# A nanobody against the ribonuclease P protein of Clostridium novyi

The target is the protein component of Clostridium novyi ribonuclease P, the enzyme that trims the 5′ leader from precursor tRNA. The site spans a β-sheet face and neighbouring helices, with aromatic and aliphatic side chains set among lysines and arginines.

Target sequence: MKKNERIRKNIEFRRVYRRGKSYSNSLLVLYVFKNNNNVDTSRVGISVSKKVGNSVVRSRVKRLISESYRLNCSNIKEKYDLVFVARNKSKDKTYKEIEGSVTNLLKRAGLYN

Starting nanobody: EVQLQASGGGLVQPGGSLRLSCAASGISLSDYESSWYRQAPGKQREVVATIYIDGLTSYQDSVEGRFTISRDMAKNTVYLQMNSLKPEDTAVYFCNAEALFDADEDYWGQGTQVTVSS

Predicted starting complex, target first:
């Protein structure tokens, strides 16, 4: 995922979860905020709590979410900030299970063109 | 300075109830994911209940239906209502607040002992 398509600053994460809408399933929560300042793109932040596991487990879960979005975002609406938050049950899941959770939330949020 | 002050523990009989409180200062809990953990003697600390920033809740299977996590934003306090207590709930309970944007930014309260015995 390109650096300009990633949310990295805490103030930007806070804006999304404070002002955006949330959607959830058993594995993930997705916060969605319209950000008209984005130029021809949408941005993604990923948060994985210590409750999910140690640093190795958290890095794996974060990578699975990132790859799921990257491979399923070609038809996503522009000018959004998205924050995915891993729930505890995500720690033991396969790529396909995480991918299903990501695409489910993107669809429910109405983010596909 | 950030402080989480946990209270409300005690000795109760099986089937009894307790309400734990965790008052925060130095942060607003509306920006944090709040949890209650417990640690029984000789066991690893485990999460029992979480309230997410948007108000969704999650519970360990063994306590679901008996415990309720909640918060009062006016008092900047998170609670754990524990009903139908069992001896296996005996543990030191800790509250925790974790930043959404940085899992390494978290804060812990001191433990409060809950003892369930006949």
């Amino acid at each position: 995922m390109k650096k300009n398509e990633r949310i990295r600053k805490n103030i930007e994460f806070r804006r999304v979860y404070r002002r955006g809408k949330s959607y959830s399933n058993s594995l993930l929560v997705l916060y969605v905020f319209k950000n008209n300042n984005n130029v021809d793109t949408s941005r993604v932040g990923i948060s994985v709590s210590k409750k999910v596991g140690n640093s190795v487990v958290r890095s794996r879960v974060k990578r699975l979410i990132s790859e799921s979005y990257r491979l399923n975002c070609s038809n996503i609406k522009e000018k959004y900030d998205l924050v995915f938050v891993a729930r505890n049950k995500s720690k033991d899941k396969t790529y396909k299970e995480i991918e299903g959770s990501v695409t489910n939330l993107l669809k429910r949020a109405g983010l596909y063109n | 300075e950030v402080q989480l002050q946990a209270s409300g523990g005690g000795l109760v009989q099986p089937g009894g109830s307790l309400r734990l409180s965790c008052a925060a200062s130095g942060i607003s809990l509306s920006d944090y994911e709040s949890s209650w953990y417990r640690q029984a003697p000789g066991k690893q600390r485990e999460v029992v209940a979480t309230i997410y920033i948007d108000g969704l809740t999650s519970y360990q299977d063994s306590v679901e239906g008996r415990f309720t996590i909640s918060r009062d934003m006016a008092k900047n306090t998170v609670y754990l209502q524990m009903n139908s207590l069992k001896p296996e709930d005996t543990a030191v309970y800790f509250c925790n607040a974790e930043a959404l944007f940085d899992a390494d930014e978290d804060y812990w309260g001191q433990g409060t002992q809950v003892t369930v015995s006949s």

All structures and binding effects described here come from computation rather than measurement. Numbering runs sequentially along each chain and follows no antibody convention.

At the start, the binder's CDR3 lays L100 against target Y17, S47 and V85, and F101 against target N10 and F13. Binder E33 and E98 pair with target K51, and binder D104 and D106 with target K50. Every change is made in the binder, on the running best.

## The loops around target F13 and Y17

In trial 1, the binder bearing I53P+L56V is predicted to engage the target about as tightly as the starting design does. In CDR2, proline takes over isoleucine's contact with target Y17, and position 56 stays at the margin with either side chain. Small gains and losses elsewhere appear to cancel, and the pair is not kept.

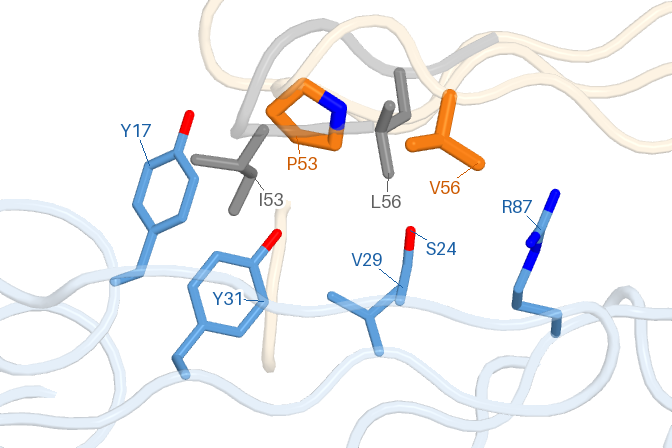
I53P+L56V near target Y17, S24, V29, Y31 and R87, with old side chains gray, new ones orange and target residues blue. The close-ups each come from a single predicted structure, whose polar contacts are dashed; only those that persist from model to model count as bonds in the text.

Trial 2 brings L100I+A103P, which is expected to worsen binding. The complex cannot be placed reliably, so the new contacts are unknown. Both original CDR3 residues make backbone hydrogen bonds, to target S47 and K50 respectively, and either β-branching or a proline ring could disturb that arrangement.

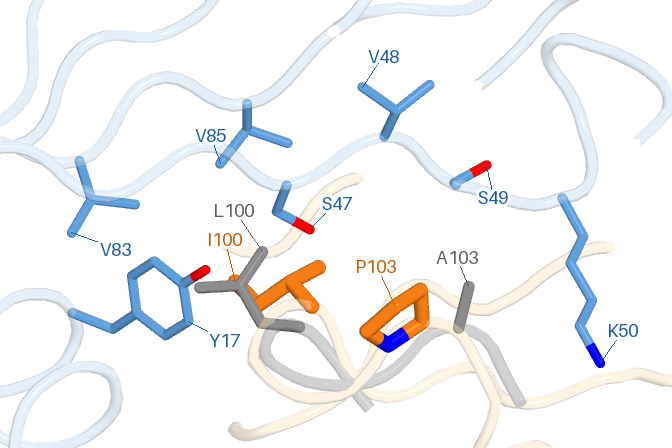
L100I+A103P with target Y17, S47, S49, K50 and V85.

In trial 3, I53T+F101Y renders the modelled binder less sticky, again without a dependable structure. Threonine offers less hydrophobic surface where isoleucine meets target Y17, and tyrosine adds a hydroxyl to the ring beside target N10 and F13. Either could be responsible, and the starting design stays.

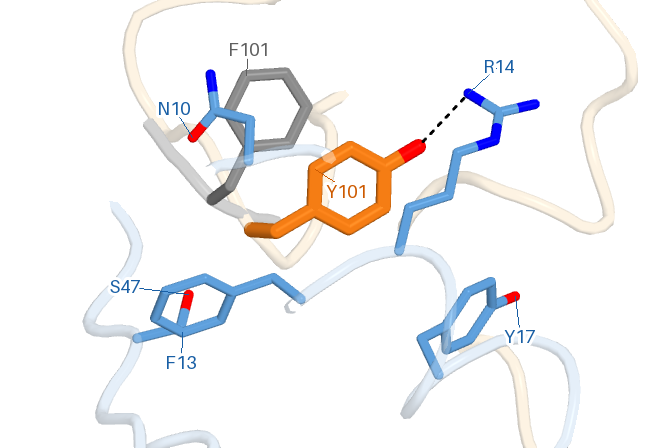
F101Y with target N10, F13, R14 and Y17.

Trial 4 alters the binder by D31T+F101I. Its predicted grip is greatly tightened, and this becomes the running best. In CDR1, T31 gives up aspartate's salt bridge to target R18 and hydrogen bonds to target Y17, and instead lies against target R14 and Y17. Binder Y32 gains a hydrogen bond to that same arginine. I101 keeps the contacts with target N10 and F13 using a smaller side chain. Both loops may settle better against the helix, though this trial cannot divide the credit.

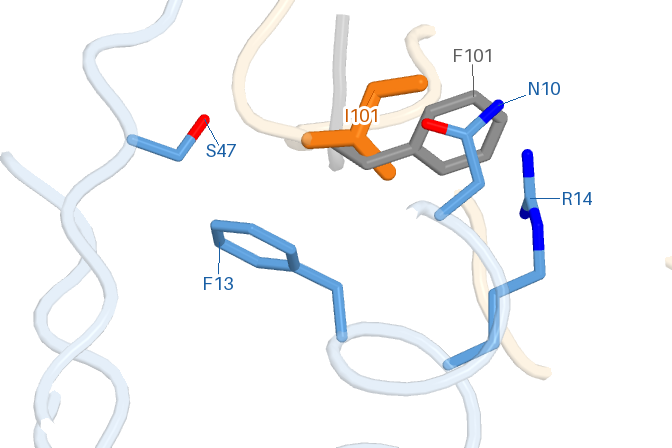
F101I with target N10, F13, R14 and S47.

In trial 5, the binder bearing L56V+I101F is predicted to hold far less tightly than the running best. Position 56 still only grazes the target, while the restored phenylalanine reaches target R14 and Y17 as well as N10 and F13. Since L56V was part of a neutral pair earlier, suspicion falls on the ring, which may intrude on the surface that binder T31 uses.

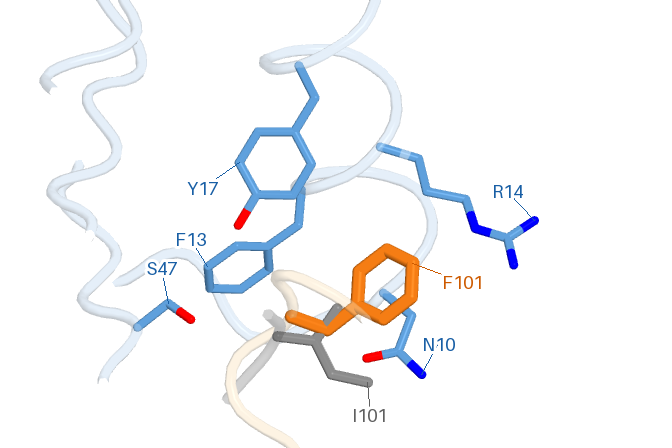
I101F with target N10, F13, R14 and Y17.

## CDR2 on the sheet, CDR3 beside target S49 and K50

For trial 6, consider I53P+E98N, which improves computed binding and is carried forward. P53 retains the contacts with target Y17 and Y31, while binder Y52 gains target V85 and binder D54 a hydrogen bond to target Y31. N98 simply rests on target S49, without glutamate's hydrogen bonds or its salt bridge to target K51. Proline may steady CDR2, and the bridge may be dispensable because binder E33 can serve the same lysine, but neither change is tested alone.

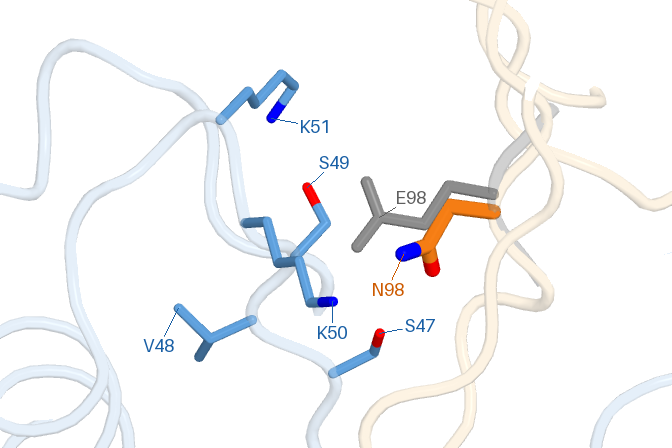
E98N with target S47, S49, K50 and K51.

In trial 7, I101F+A103P makes the binder far less sticky in the prediction, and no trustworthy pose emerges. Beforehand, I101 touches target N10 and F13 and hydrogen-bonds through its backbone to target S47, whereas A103 has no lasting contact. Each change has already appeared in a losing pair, so bulk at 101 and a constrained backbone at 103 both remain suspects.

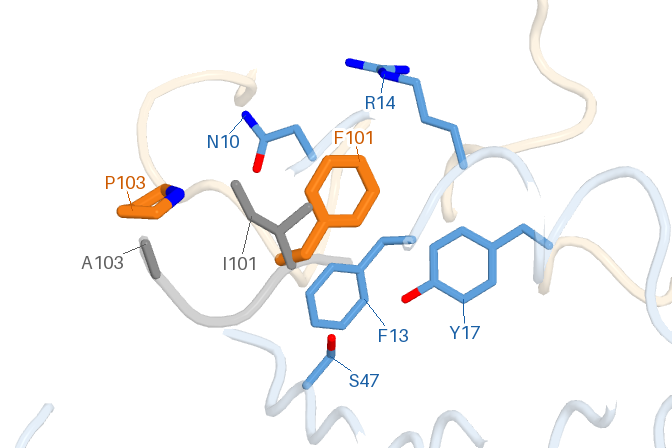
I101F+A103P with target N10, F13, R14, Y17 and S47.

Trial 8 alters the binder by P53I+S58T. Its modelled grip is greatly loosened. Isoleucine keeps target Y17 but loses target Y31, and the contacts that binder Y52 and D54 gained in trial 6 disappear. Position 58 only brushes target R87 either way. This suggests that proline helps position CDR2 in this background, although trial 1 showed no such benefit.

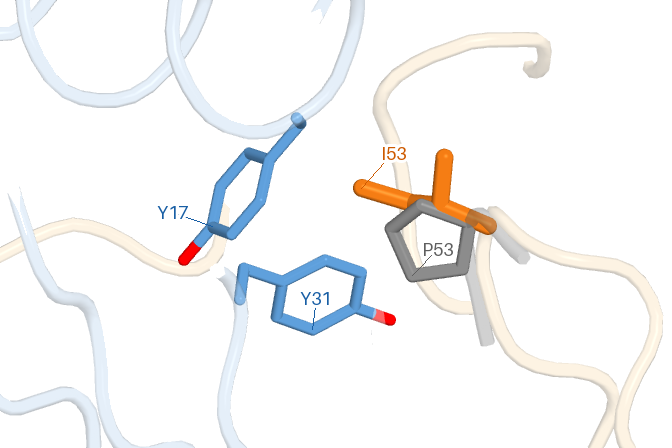
P53I with target Y17 and Y31.

In trial 9, the binder bearing D106N is expected to engage the target far less tightly. The salt bridge to target K50 dwindles to a glancing contact, and binder T31 and A99 lose backbone hydrogen bonds to target R14. Asparagine is nearly the same size as aspartate, so this single change argues that the negative charge matters.

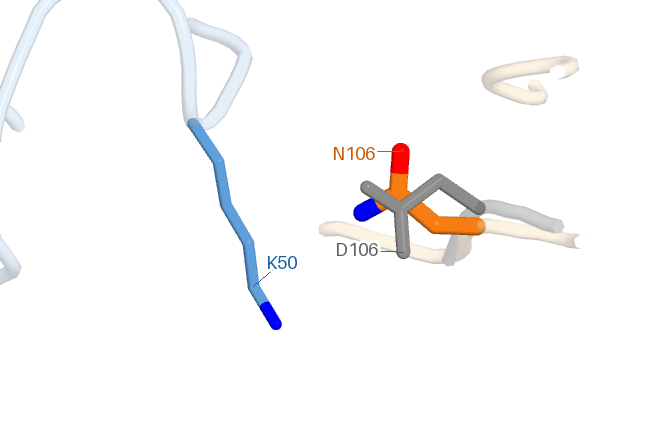
D106N with target K50.

Trial 10 brings S58Q+N98S, which sharply worsens predicted binding. Glutamine lengthens a neutral side chain near target R87, and serine shortens the one resting on target S49. With no reliable model of the complex, contacts cannot explain the loss.

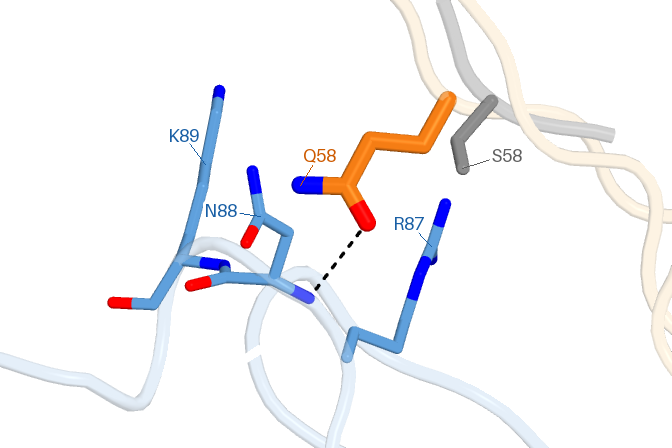
S58Q with target R87, N88 and K89.

In trial 11, S58D renders the modelled binder stickier and gives the new running best. Where serine hardly reaches target R87, aspartate forms a salt bridge. Binder Y52 also settles against target K51 and R87, and the binder's framework Y37 hydrogen-bonds to the backbone of target K51. The gain belongs to this one change, most plausibly through charge pairing.

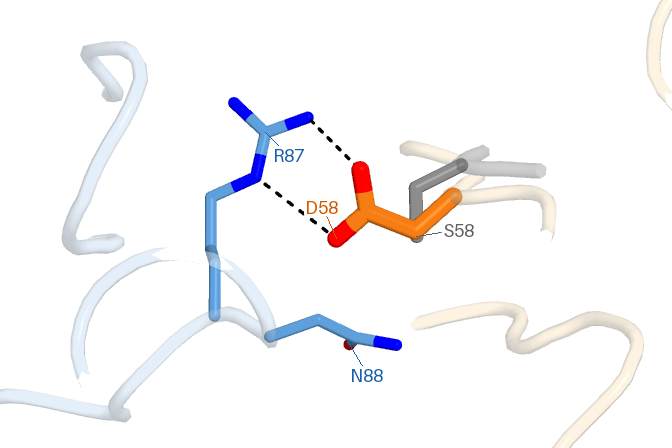
S58D with target R87 and N88.

## The helix face around target R14

Trial 12 alters the binder by T31Q+N98Y. Its computed grip is much weakened. Glutamine still holds target R14 but lacks threonine's packing against target Y17 and R18. Tyrosine adds hydrogen bonds to target R58 and the backbone of target V48, yet binder L100 comes away from target Y17. The larger side chains seem to make their contacts at the expense of the central packing.

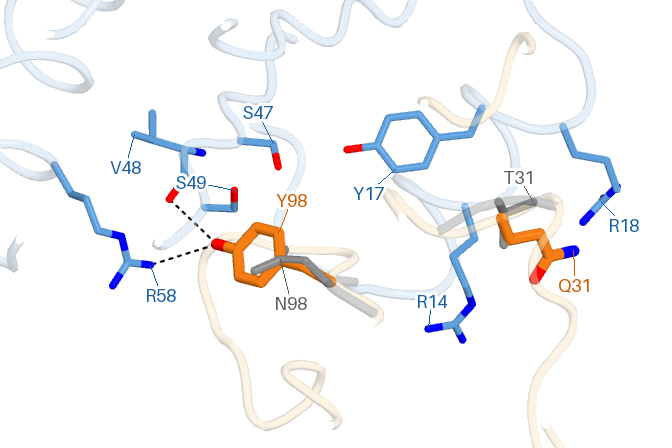
T31Q+N98Y with target R14, Y17, R18, V48, S49 and R58.

In trial 13, the binder bearing Y32N+I101V is predicted to bind about as tightly as the running best, which stays in place. Valine reproduces isoleucine's contacts with target N10, F13 and S47. N32 lets go of target R14, as do hydrogen bonds from binder T31 and A99, but a new salt bridge from binder D102 to target R8 may compensate. Either β-branched aliphatic residue appears to suit 101.

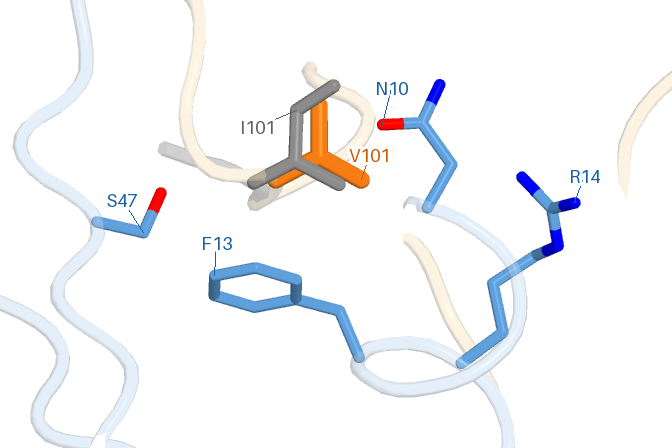
I101V with target N10, F13, R14 and S47.

## The surroundings of target K51

For trial 14, consider E33Y, which is expected to worsen binding greatly. Tyrosine lies against target S49, K51 and V85 and hydrogen-bonds to target S47, but glutamate's salt bridge to K51 and hydrogen bond to S49 are gone. Binder T31 and P53 lose packing too. Added surface apparently cannot replace the charge, and the ring may displace neighbouring loops.

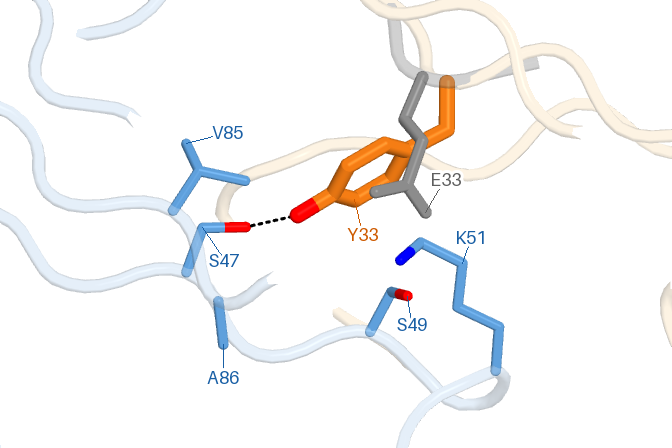
E33Y with target S47, S49, K51 and V85.

In trial 15, T50E+D104W leaves the modelled binder far less sticky. E50 adds a salt bridge to target K51, while W104 forfeits bridges to target K50 and R58 and finds no stable partner. Binder E33 also loses its hydrogen bond to target S49. Removing the acid at 104 is a likely cost, though a second glutamate beside target K51 may also crowd the first.

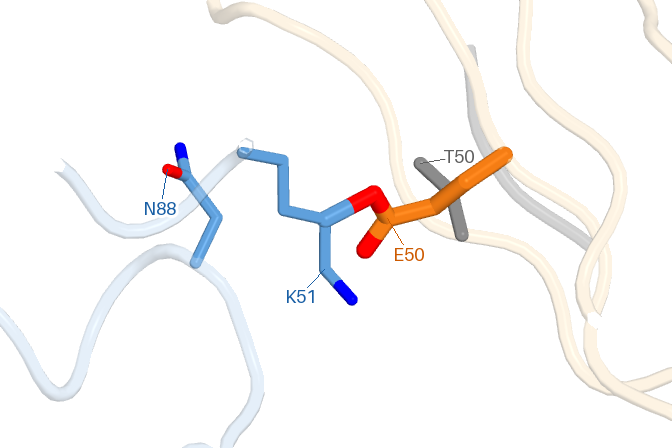
T50E with target K51 and N88.

## The flanking arginines, target R14 and R87

Trial 16 alters the binder by Y32R+D58S. Its predicted grip is greatly loosened. R32 puts a positive charge beside target R14, where tyrosine had packed, and S58 undoes the salt bridge to target R87. Trial 11 shows that the reversal should cost something. Since losing Y32 was tolerated in trial 13, any further penalty probably reflects repulsion.

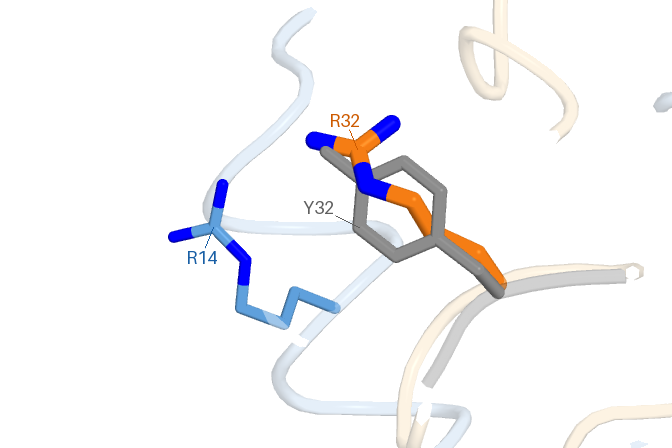
Y32R with target R14.

In trial 17, the binder bearing L56W is computed to engage the target far less tightly. Leucine lies against target R87, whereas tryptophan turns to target S24. Binder T57 and D58 gain contacts with that arginine, but CDR3 loses hydrogen bonds to target S47 and K62 and a salt bridge to target K50. A bulky ring at this edge may tilt the whole nanobody.

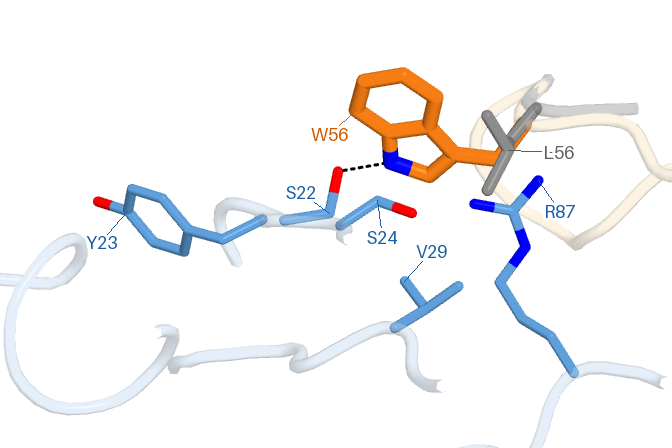
L56W with target S22, S24, V29 and R87.

## The interface as a whole

The overall best is the design from trial 11, carrying D31T+I53P+S58D+E98N+F101I. It is predicted to bind far better than the start, with a confidently modelled interface.

Final nanobody: EVQLQASGGGLVQPGGSLRLSCAASGISLSTYESSWYRQAPGKQREVVATIYPDGLTDYQDSVEGRFTISRDMAKNTVYLQMNSLKPEDTAVYFCNANALIDADEDYWGQGTQVTVSS

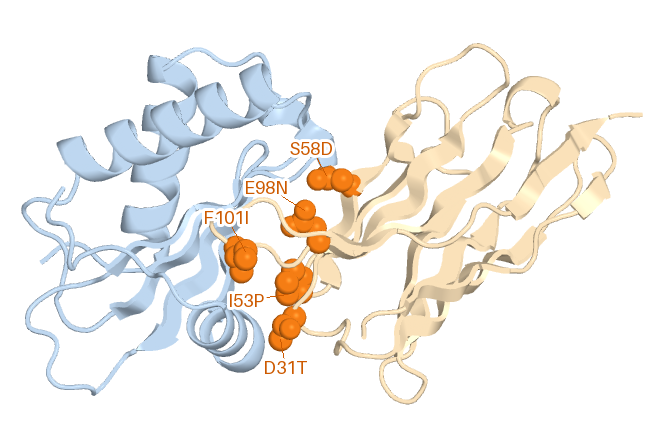
The final complex, with the target pale blue, the binder pale orange and the side chains that differ from the start as orange spheres.

Against the target's helix and sheet, the predictions favor compact binder side chains: threonine at 31 on target R14, Y17 and R18, proline at 53 on target Y17 and Y31, leucine at 100 on target Y17, S47 and V85, and isoleucine or valine at 101 on target N10 and F13. Asparagine at 98 fits beside target S49. These preferences come from paired changes, so each is provisional.

Around that core, they favor acids matched to particular basic residues: binder E33 with target K51, D58 with target R87 and D106 with target K50, each supported by a single change. Binder D104, pairing with target K50 and R58, probably belongs with them.

They disfavor removing those acids or placing large aromatic rings at binder 33 and 56. Less certainly, they also disfavor rings at binder 98, 101 and 104, proline at 103, and a positive charge facing target R14. A side chain that gains local contacts is a poor trade here if the other loops lose their hold.